# Mutating an antibody against an F420-dependent oxidoreductase

The target is a coenzyme F420-dependent NADP oxidoreductase from Actinomycetes, possibly just one domain of it: MEAALSSVVGIEGKTVLDATNLYGGTKPPAGFASNAEYVRSVTGGPTAKTFNANFASLFDRVPDARVWPSNLWSGDDQAKDVVERLSLDAGYEAIRLGQLTAASIQEGLAGVLFGIAQSGLGEFVYRMAPPEQL

The starting binder is an antibody Fv with these heavy and light chains: VH: QVQLQQPGSELVRPGASVKLSCKASGYTFTNRRMHWVKQRPGQGLEWIGNIAPKDGETNYNEKFKRKATLTVDTSSNTAYMELSSLTSEDSAVYFCTVTKALYWGQGTSVTVSS VL: DVVMTQTPLSLPVSLGDQASISCRSSQSLDTPEALGMFHWYLQKPGQSPKLLIYKVSKRVSGVPDRFSGSGSGTDFTLKISRVEAEDLGVYFCSQGADDQYTFGGGTKLEIK

Predicted structure:
Amino acid sequence: MEAALSSVVGIEGKTVLDATNLYGGTKPPAGFASNAEYVRSVTGGPTAKTFNANFASLFDRVPDARVWPSNLWSGDDQAKDVVERLSLDAGYEAIRLGQLTAASIQEGLAGVLFGIAQSGLGEFVYRMAPPEQL
Amino acid sequence: QVQLQQPGSELVRPGASVKLSCKASGYTFTNRRMHWVKQRPGQGLEWIGNIAPKDGETNYNEKFKRKATLTVDTSSNTAYMELSSLTSEDSAVYFCTVTKALYWGQGTSVTVSS
Amino acid sequence: DVVMTQTPLSLPVSLGDQASISCRSSQSLDTPEALGMFHWYLQKPGQSPKLLIYKVSKRVSGVPDRFSGSGSGTDFTLKISRVEAEDLGVYFCSQGADDQYTFGGGTKLEIK
């Protein structure tokens, strides 16, 4: 399904969350290592890559889940509070991958998600936690 | 943003019933169980029960099974709690809460007065 | 059936003091499900409980880092490293095993 794309809308200086992925060998715009870095160059404000590495079809089941699934993000430090608030509101624990320069790795996760789902697991949630919190 | 809107107060007579409302916004109402909690003046918090809006399934604290009835109206995104046979022991603030008790309404103060 | 025992019931402090509030559960909270439902709240007079710490140790965005939560098993602690006037009120712990909530009796943090 192509519905993993979401529109990115922002006013210059406002925090922007980019949930887009690189499907089927698609590349970011020329001169950028990731879609998220391109988005920041256009909007000029704090930017994060997030929500791209979870199946949107599961969002309606997550809030009452017995454990907290993880939501990866990469982005500018100033985006942290917005990402954490929106992750919590959706029933996820936000897990930081790195600065916005890590968005290219995070955008590549679509292939991993689809590969795992197609290999017999189906659509899934995941937790990333220290062993004592599993 | 998740919001739960409750009326501020209800004044009721002993022996009557009252139906308290909790109107939800900022999330898909049918996706999250609604919980209700009682707080008497100067006392702690007591869980009353919950309801799944999708199918109306309820769970009750045994203490409240004969006191409270939980329902929902999915067309208005509103959960209800009816308290019956009111006594002075039912004078309290009643909260609704969702999402693993992360979000709370402002509470409705029920006063049972003769 | 889980009982949450909170101590002390009243904690008088001077501004700038450290404060420590204890919550003990009658059953061990050792699973991700149980720990994921263990929270701390602050309630000001006339207000609803406000979430401070969720999942034992996670501060809600906007909560100052002078608040910290810790614990495992049956013993949980909320610490305030330097009490400010805005921190005064009643603190509650909670657990939600099997989607049934129980709460500690509360700790009133107040000026000496």

The site takes in a loop from P63 to W68, a helical face bearing D81, L88 and D89, a strand carrying E93, and R127 and L134 toward the C-terminus. Antibody residues are labeled heavy or light and numbered sequentially along each chain; residues with no chain label belong to the target.

All structures and binding effects here are computed, and none has been tested experimentally. Each mutant is built on and compared with the working design, the best one so far.

## The surface around W68

The first mutant is light G36R, in CDR-L1, and predicted binding drops sharply. The glycine's backbone hydrogen-bonds to W68, whereas the mutant cannot be placed reliably on the target. A long, positive side chain may be unwelcome so near R66 and R127.

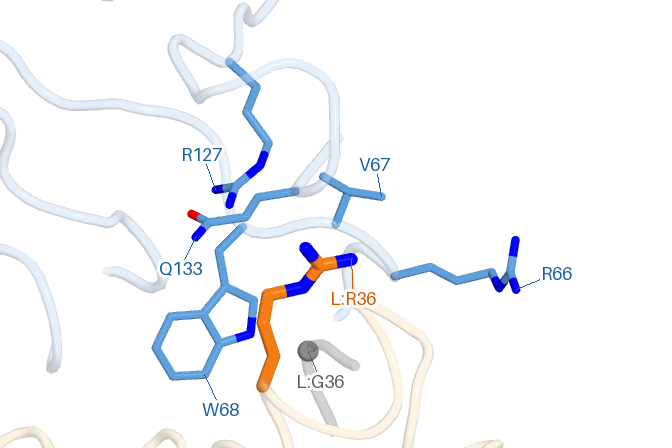
Light G36R near the target's R66, W68 and R127, with the old side chain in gray, the new one in orange and target residues in blue. Each close-up shows one of several predicted models, with close polar atoms joined by dashes; a bond that most other predictions lack is treated as absent in the text.

With heavy R32Y + heavy L102I + light P32K + light K55H in place, modeled binding is much weaker. The original residues touch P63 and the D89 backbone (heavy R32), W68 and L88 (heavy L102), L134 (light P32), and W68 and E93 (light K55). No trustworthy complex emerges, so the damage cannot be traced.

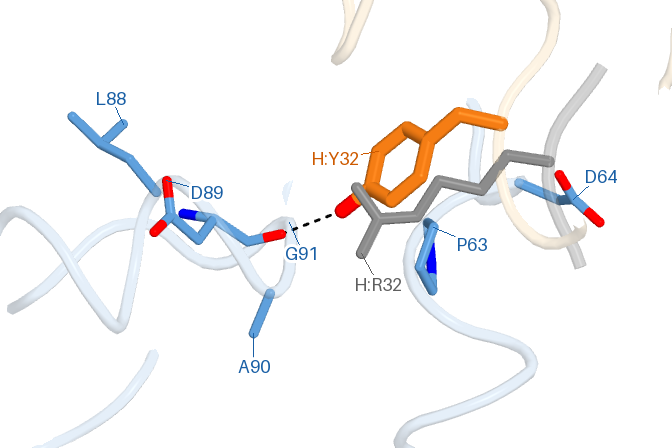
Heavy R32Y beside the target's P63, L88 and D89.

The heavy L102Y + heavy Y103W + light G36N + light S61R mutant shows far poorer predicted binding. It enlarges two CDR-H3 residues facing W68, L88 and D89, adds a side chain in CDR-L1, and replaces the CDR-L2 serine that hydrogen-bonds to D81. Crowding is plausible, but the binding arrangement is too uncertain to tell.

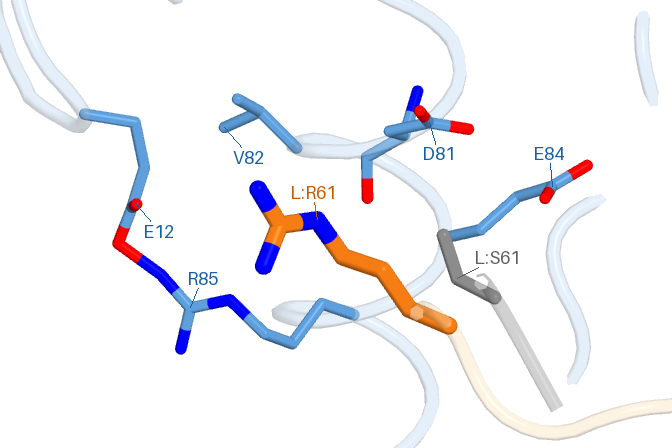
Light S61R with the target's D81, E84 and R85.

## The light framework and the rim

Light Y54W is expected to bind more strongly, and it becomes the working design. This framework tyrosine lies against W68 and L88. Tryptophan keeps both and also reaches E93, although neighboring light K55 loses touch with W68. The broader ring probably covers this hydrophobic patch more fully.

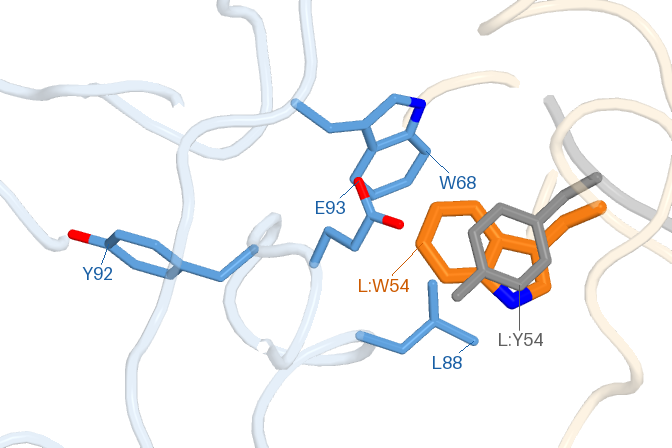
Light Y54W with the target's W68, L88 and E93.

The predicted effect of heavy R32M + light P32V + light G36Y + light S61N is a large reduction in binding. The replaced residues meet P63, L134, W68 and D81, respectively. What their successors do is unclear, because the mutant has no dependable placement.

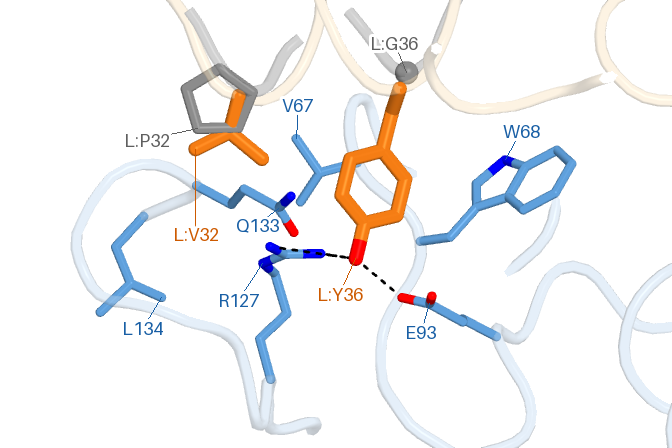
Light P32V and light G36Y near the target's V67, W68, R127 and L134.

For heavy N31R + light G36I, the binding forecast points steeply downward. Heavy N31, in CDR-H1, hydrogen-bonds to D60, and arginine might seem a natural partner for that acid. Yet no credible complex forms. Like every mutant so far that has failed with a changed light G36, this one leaves open how well the site could take a different kind of side chain there.

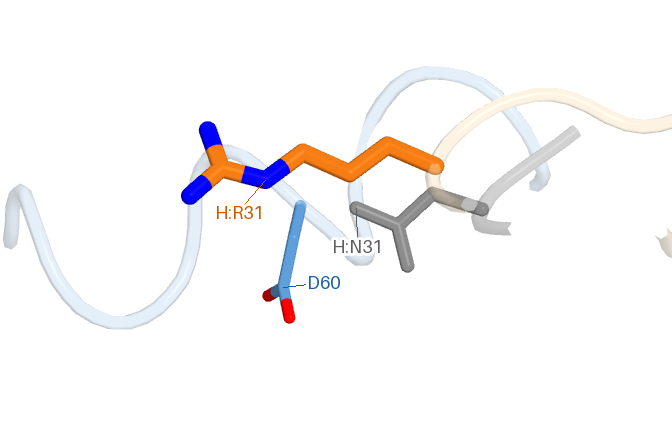
Heavy N31R beside the target's D60.

## The base of CDR-H3

With heavy T99L + heavy L102I in place, computed binding is weaker. Heavy T99 has no consistent target contact, and leucine only grazes the surface around P63, L88 and D89. Isoleucine keeps the contacts with W68 and L88. Heavy N31 gains a bond to the D60 backbone, but heavy K100 loses its bond to the P63 backbone, suggesting an unhelpful shift in CDR-H3.

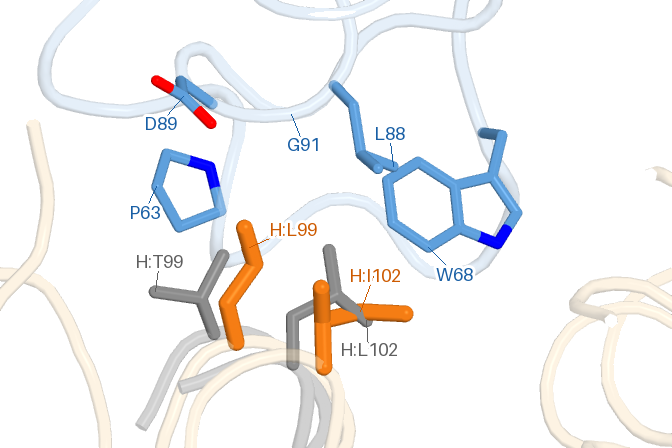
Heavy L102I and heavy T99L with the target's P63, W68, L88 and D89.

Heavy T99D alone shows much poorer predicted binding. The aspartate now meets P63, while heavy L102 loses contact with W68. Putting a carboxylate against a nonpolar proline and near acidic D89 is probably costly.

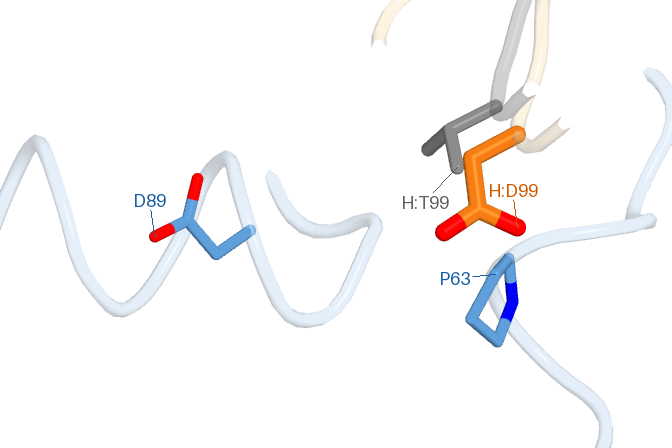
Heavy T99D near the target's P63 and D89.

## Along the P63 to W68 loop

Heavy N31D + light G36D is expected to bind better, and both mutations join the working design. Light D36 keeps the glycine's backbone hydrogen bond to W68, adds a bond to that residue's backbone, nestles against V67 and W68, and forms a salt bridge with R127. Heavy D31 gives up its hydrogen bond to D60 and brings like charges together. The light-chain change looks the likelier source of the gain, though neither is tested alone.

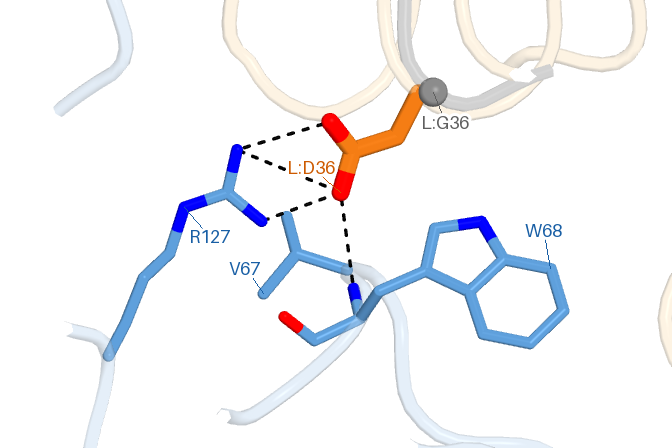
Light G36D with the target's V67, W68 and R127.

The modeled effect of heavy K100R + light D36G is a large loss of binding. Returning to glycine removes the R127 salt bridge and the close fit against V67 and W68. In CDR-H3, the lysine hydrogen-bonds to the backbone of P63 and A65, while arginine keeps A65 and trades P63 for G91. Either change could contribute.

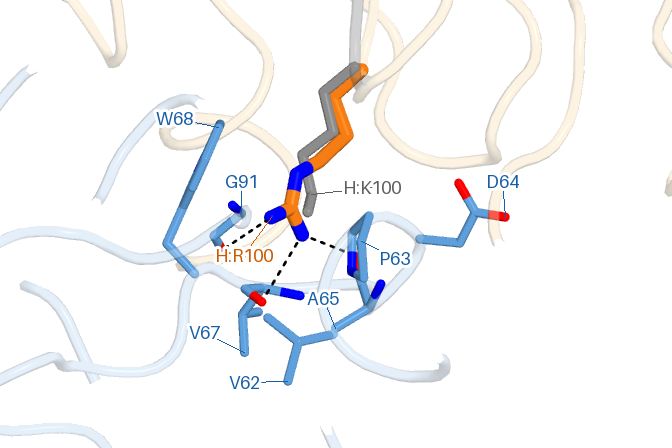
Heavy K100R among the target's P63, A65, W68 and G91.

For heavy R33K + heavy L102V + light P32V + light D99Q, predicted binding moves upward, and all four are carried forward. Heavy K33 preserves the arginine's contacts with D64. Heavy V102 touches both W68 and L88, where leucine had been reaching only L88. Light V32 keeps L134 and exchanges Q133 for V67 and R127.

In CDR-L3, light Q99 hydrogen-bonds to the D64 backbone, where the aspartate made no lasting contact. A neutral amide plausibly suits that acidic neighborhood better, but the credit belongs to the set.

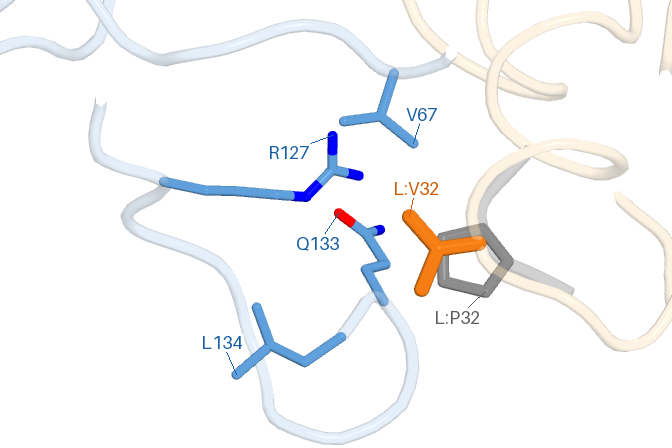
Light P32V with the target's V67, R127, Q133 and L134.

## CDR-H3 and the light-chain loops

With heavy T99D + light S61T in place, predicted binding is weaker. Aspartate, like the threonine before it, now only brushes P63, W68 and D89. Light T61 stays against D81 but hydrogen-bonds to E84 instead. The earlier result for heavy T99D alone makes it the stronger suspect.

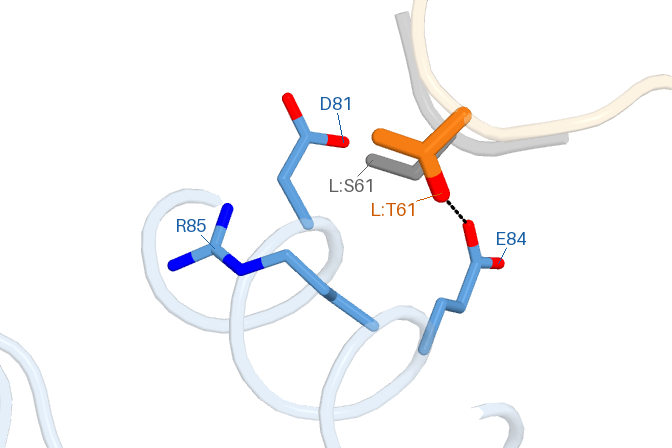
Light S61T beside the target's D81, E84 and R85.

The heavy V102P + light D36S mutant shows far poorer modeled binding. Serine still touches V67 and W68, but the hydrogen bonds to W68 and the R127 salt bridge disappear. Proline keeps L88 and loses W68, while heavy K100 lets go of the P63 backbone. The grip on W68 appears to loosen from both chains.

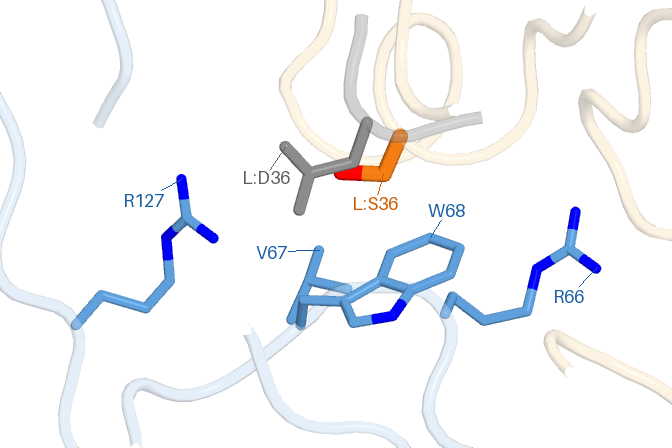
Light D36S near the target's V67, W68 and R127.

Heavy T28G + light M37K + light K55Q + light D98Y is expected to bind much more weakly. Light Q55 reduces the E93 salt bridge to a hydrogen bond, and light Y98 abandons the salt bridge with R66. Light K37 puts a positive side chain against R66, which methionine only skimmed. Heavy position 28 has no regular contact either way. Poorer charge matching is a reasonable explanation.

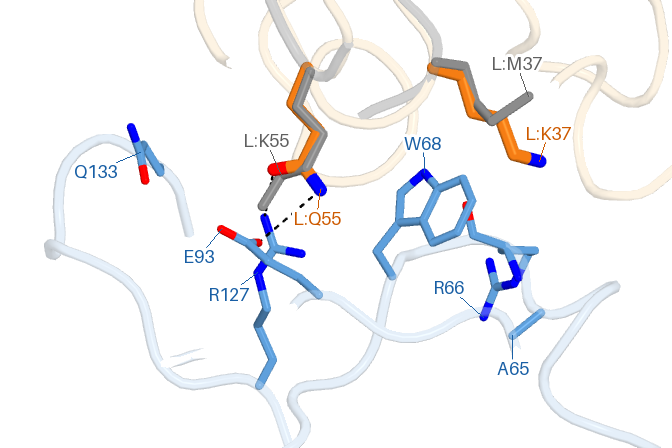
Light K55Q and light M37K with the target's R66, W68 and E93.

The computed effect of heavy K100N + heavy V102L + light V32A + light S61P is a steep decline in binding. Asparagine, shorter and uncharged, loses the lysine's bonds to the backbone of V62, P63 and A65. Heavy L102 misses W68, and light A32 retains only L134. Light P61 touches more of the helix but cannot hydrogen-bond to D81. A new salt bridge from heavy R32 to D89 apparently does not compensate.

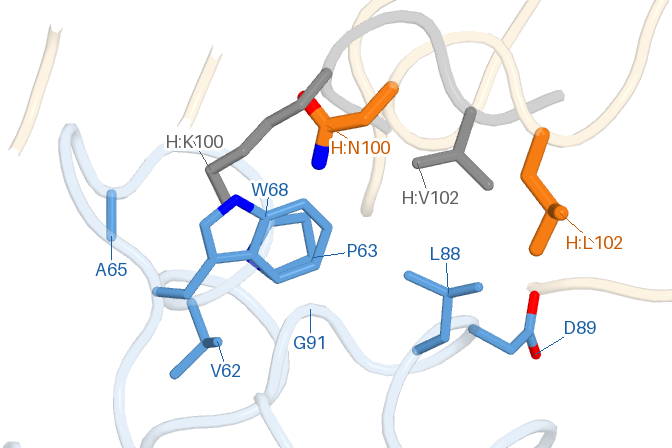
Heavy K100N and heavy V102L with the target's P63, A65, W68 and L88.

For heavy T99V + light S61G, the predicted direction of binding is downward. Valine, much like threonine, makes only glancing contacts, while glycine gives up D81 altogether. That lost hydrogen bond may matter, as may the threonine's hydroxyl, although the contacts show no role for the latter.

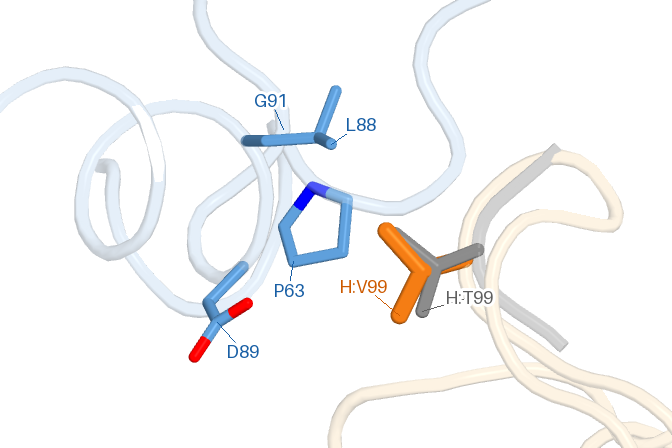
Heavy T99V near the target's P63, L88 and D89.

With heavy T99I + heavy Y103W + light K55H + light K58R in place, modeled binding is far weaker. Heavy I99 drifts out of contact, and heavy W103 lacks the tyrosine's hydrogen bond to D89. Light H55 loses W68 and the E93 salt bridge. Light R58 keeps its own bridge to E93 but approaches the like charge of R127. CDR-L1 picks up Q133, seemingly too little to offset these losses.

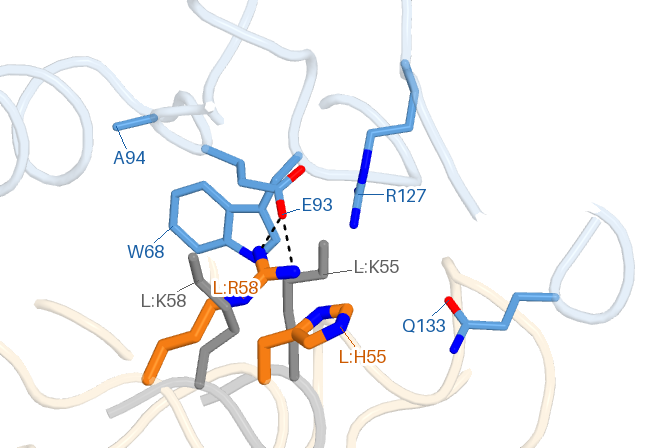
Light K55H and light K58R near the target's W68, E93 and R127.

## What this target wants

The best design carries heavy N31D + heavy R33K + heavy L102V + light P32V + light G36D + light Y54W + light D99Q. Its interface is modeled with confidence, and its predicted binding is far better than that of the starting antibody.

Its sequences are: VH: QVQLQQPGSELVRPGASVKLSCKASGYTFTDRKMHWVKQRPGQGLEWIGNIAPKDGETNYNEKFKRKATLTVDTSSNTAYMELSSLTSEDSAVYFCTVTKAVYWGQGTSVTVSS VL: DVVMTQTPLSLPVSLGDQASISCRSSQSLDTVEALDMFHWYLQKPGQSPKLLIWKVSKRVSGVPDRFSGSGSGTDFTLKISRVEAEDLGVYFCSQGADQQYTFGGGTKLEIK

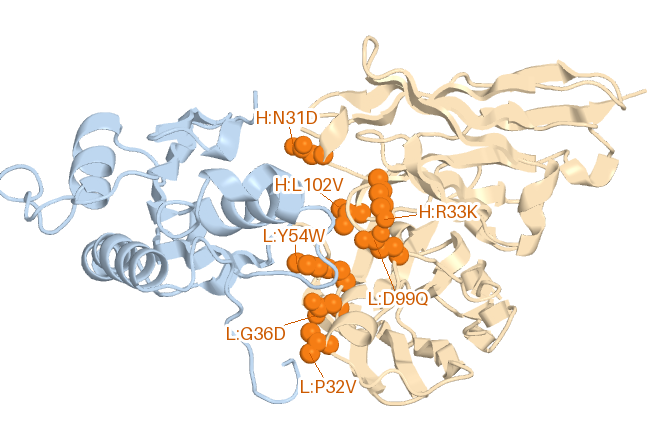
The whole final complex, with the target in pale blue, the binder in pale orange and side chains that differ from the start as orange spheres.

The predictions favor hydrophobic cover for W68 and L88, from tryptophan at light 54 and a compact valine at heavy 102, with light V32 covering V67 and L134. Only the tryptophan's benefit is shown in isolation.

Around that core, they favor matched charges: light D36 for R127, light E33 and light D98 for R66, and light K55 and light K58 for E93. The target's loop backbone takes hydrogen bonds from heavy K100 and light Q99, while heavy K33 holds D64. Along the helix, heavy R32 and heavy Y103 engage D89, and light S61 engages D81.

The predictions argue against arginine at light 36, and mutants with bulky or neutral replacements there also fare badly. Heavy 99 is best left as threonine despite its faint contacts, and aspartate there is a particular liability. Replacing heavy K100, heavy Y103, light K55 or light S61 also looks risky, though that evidence comes entirely from combined mutations.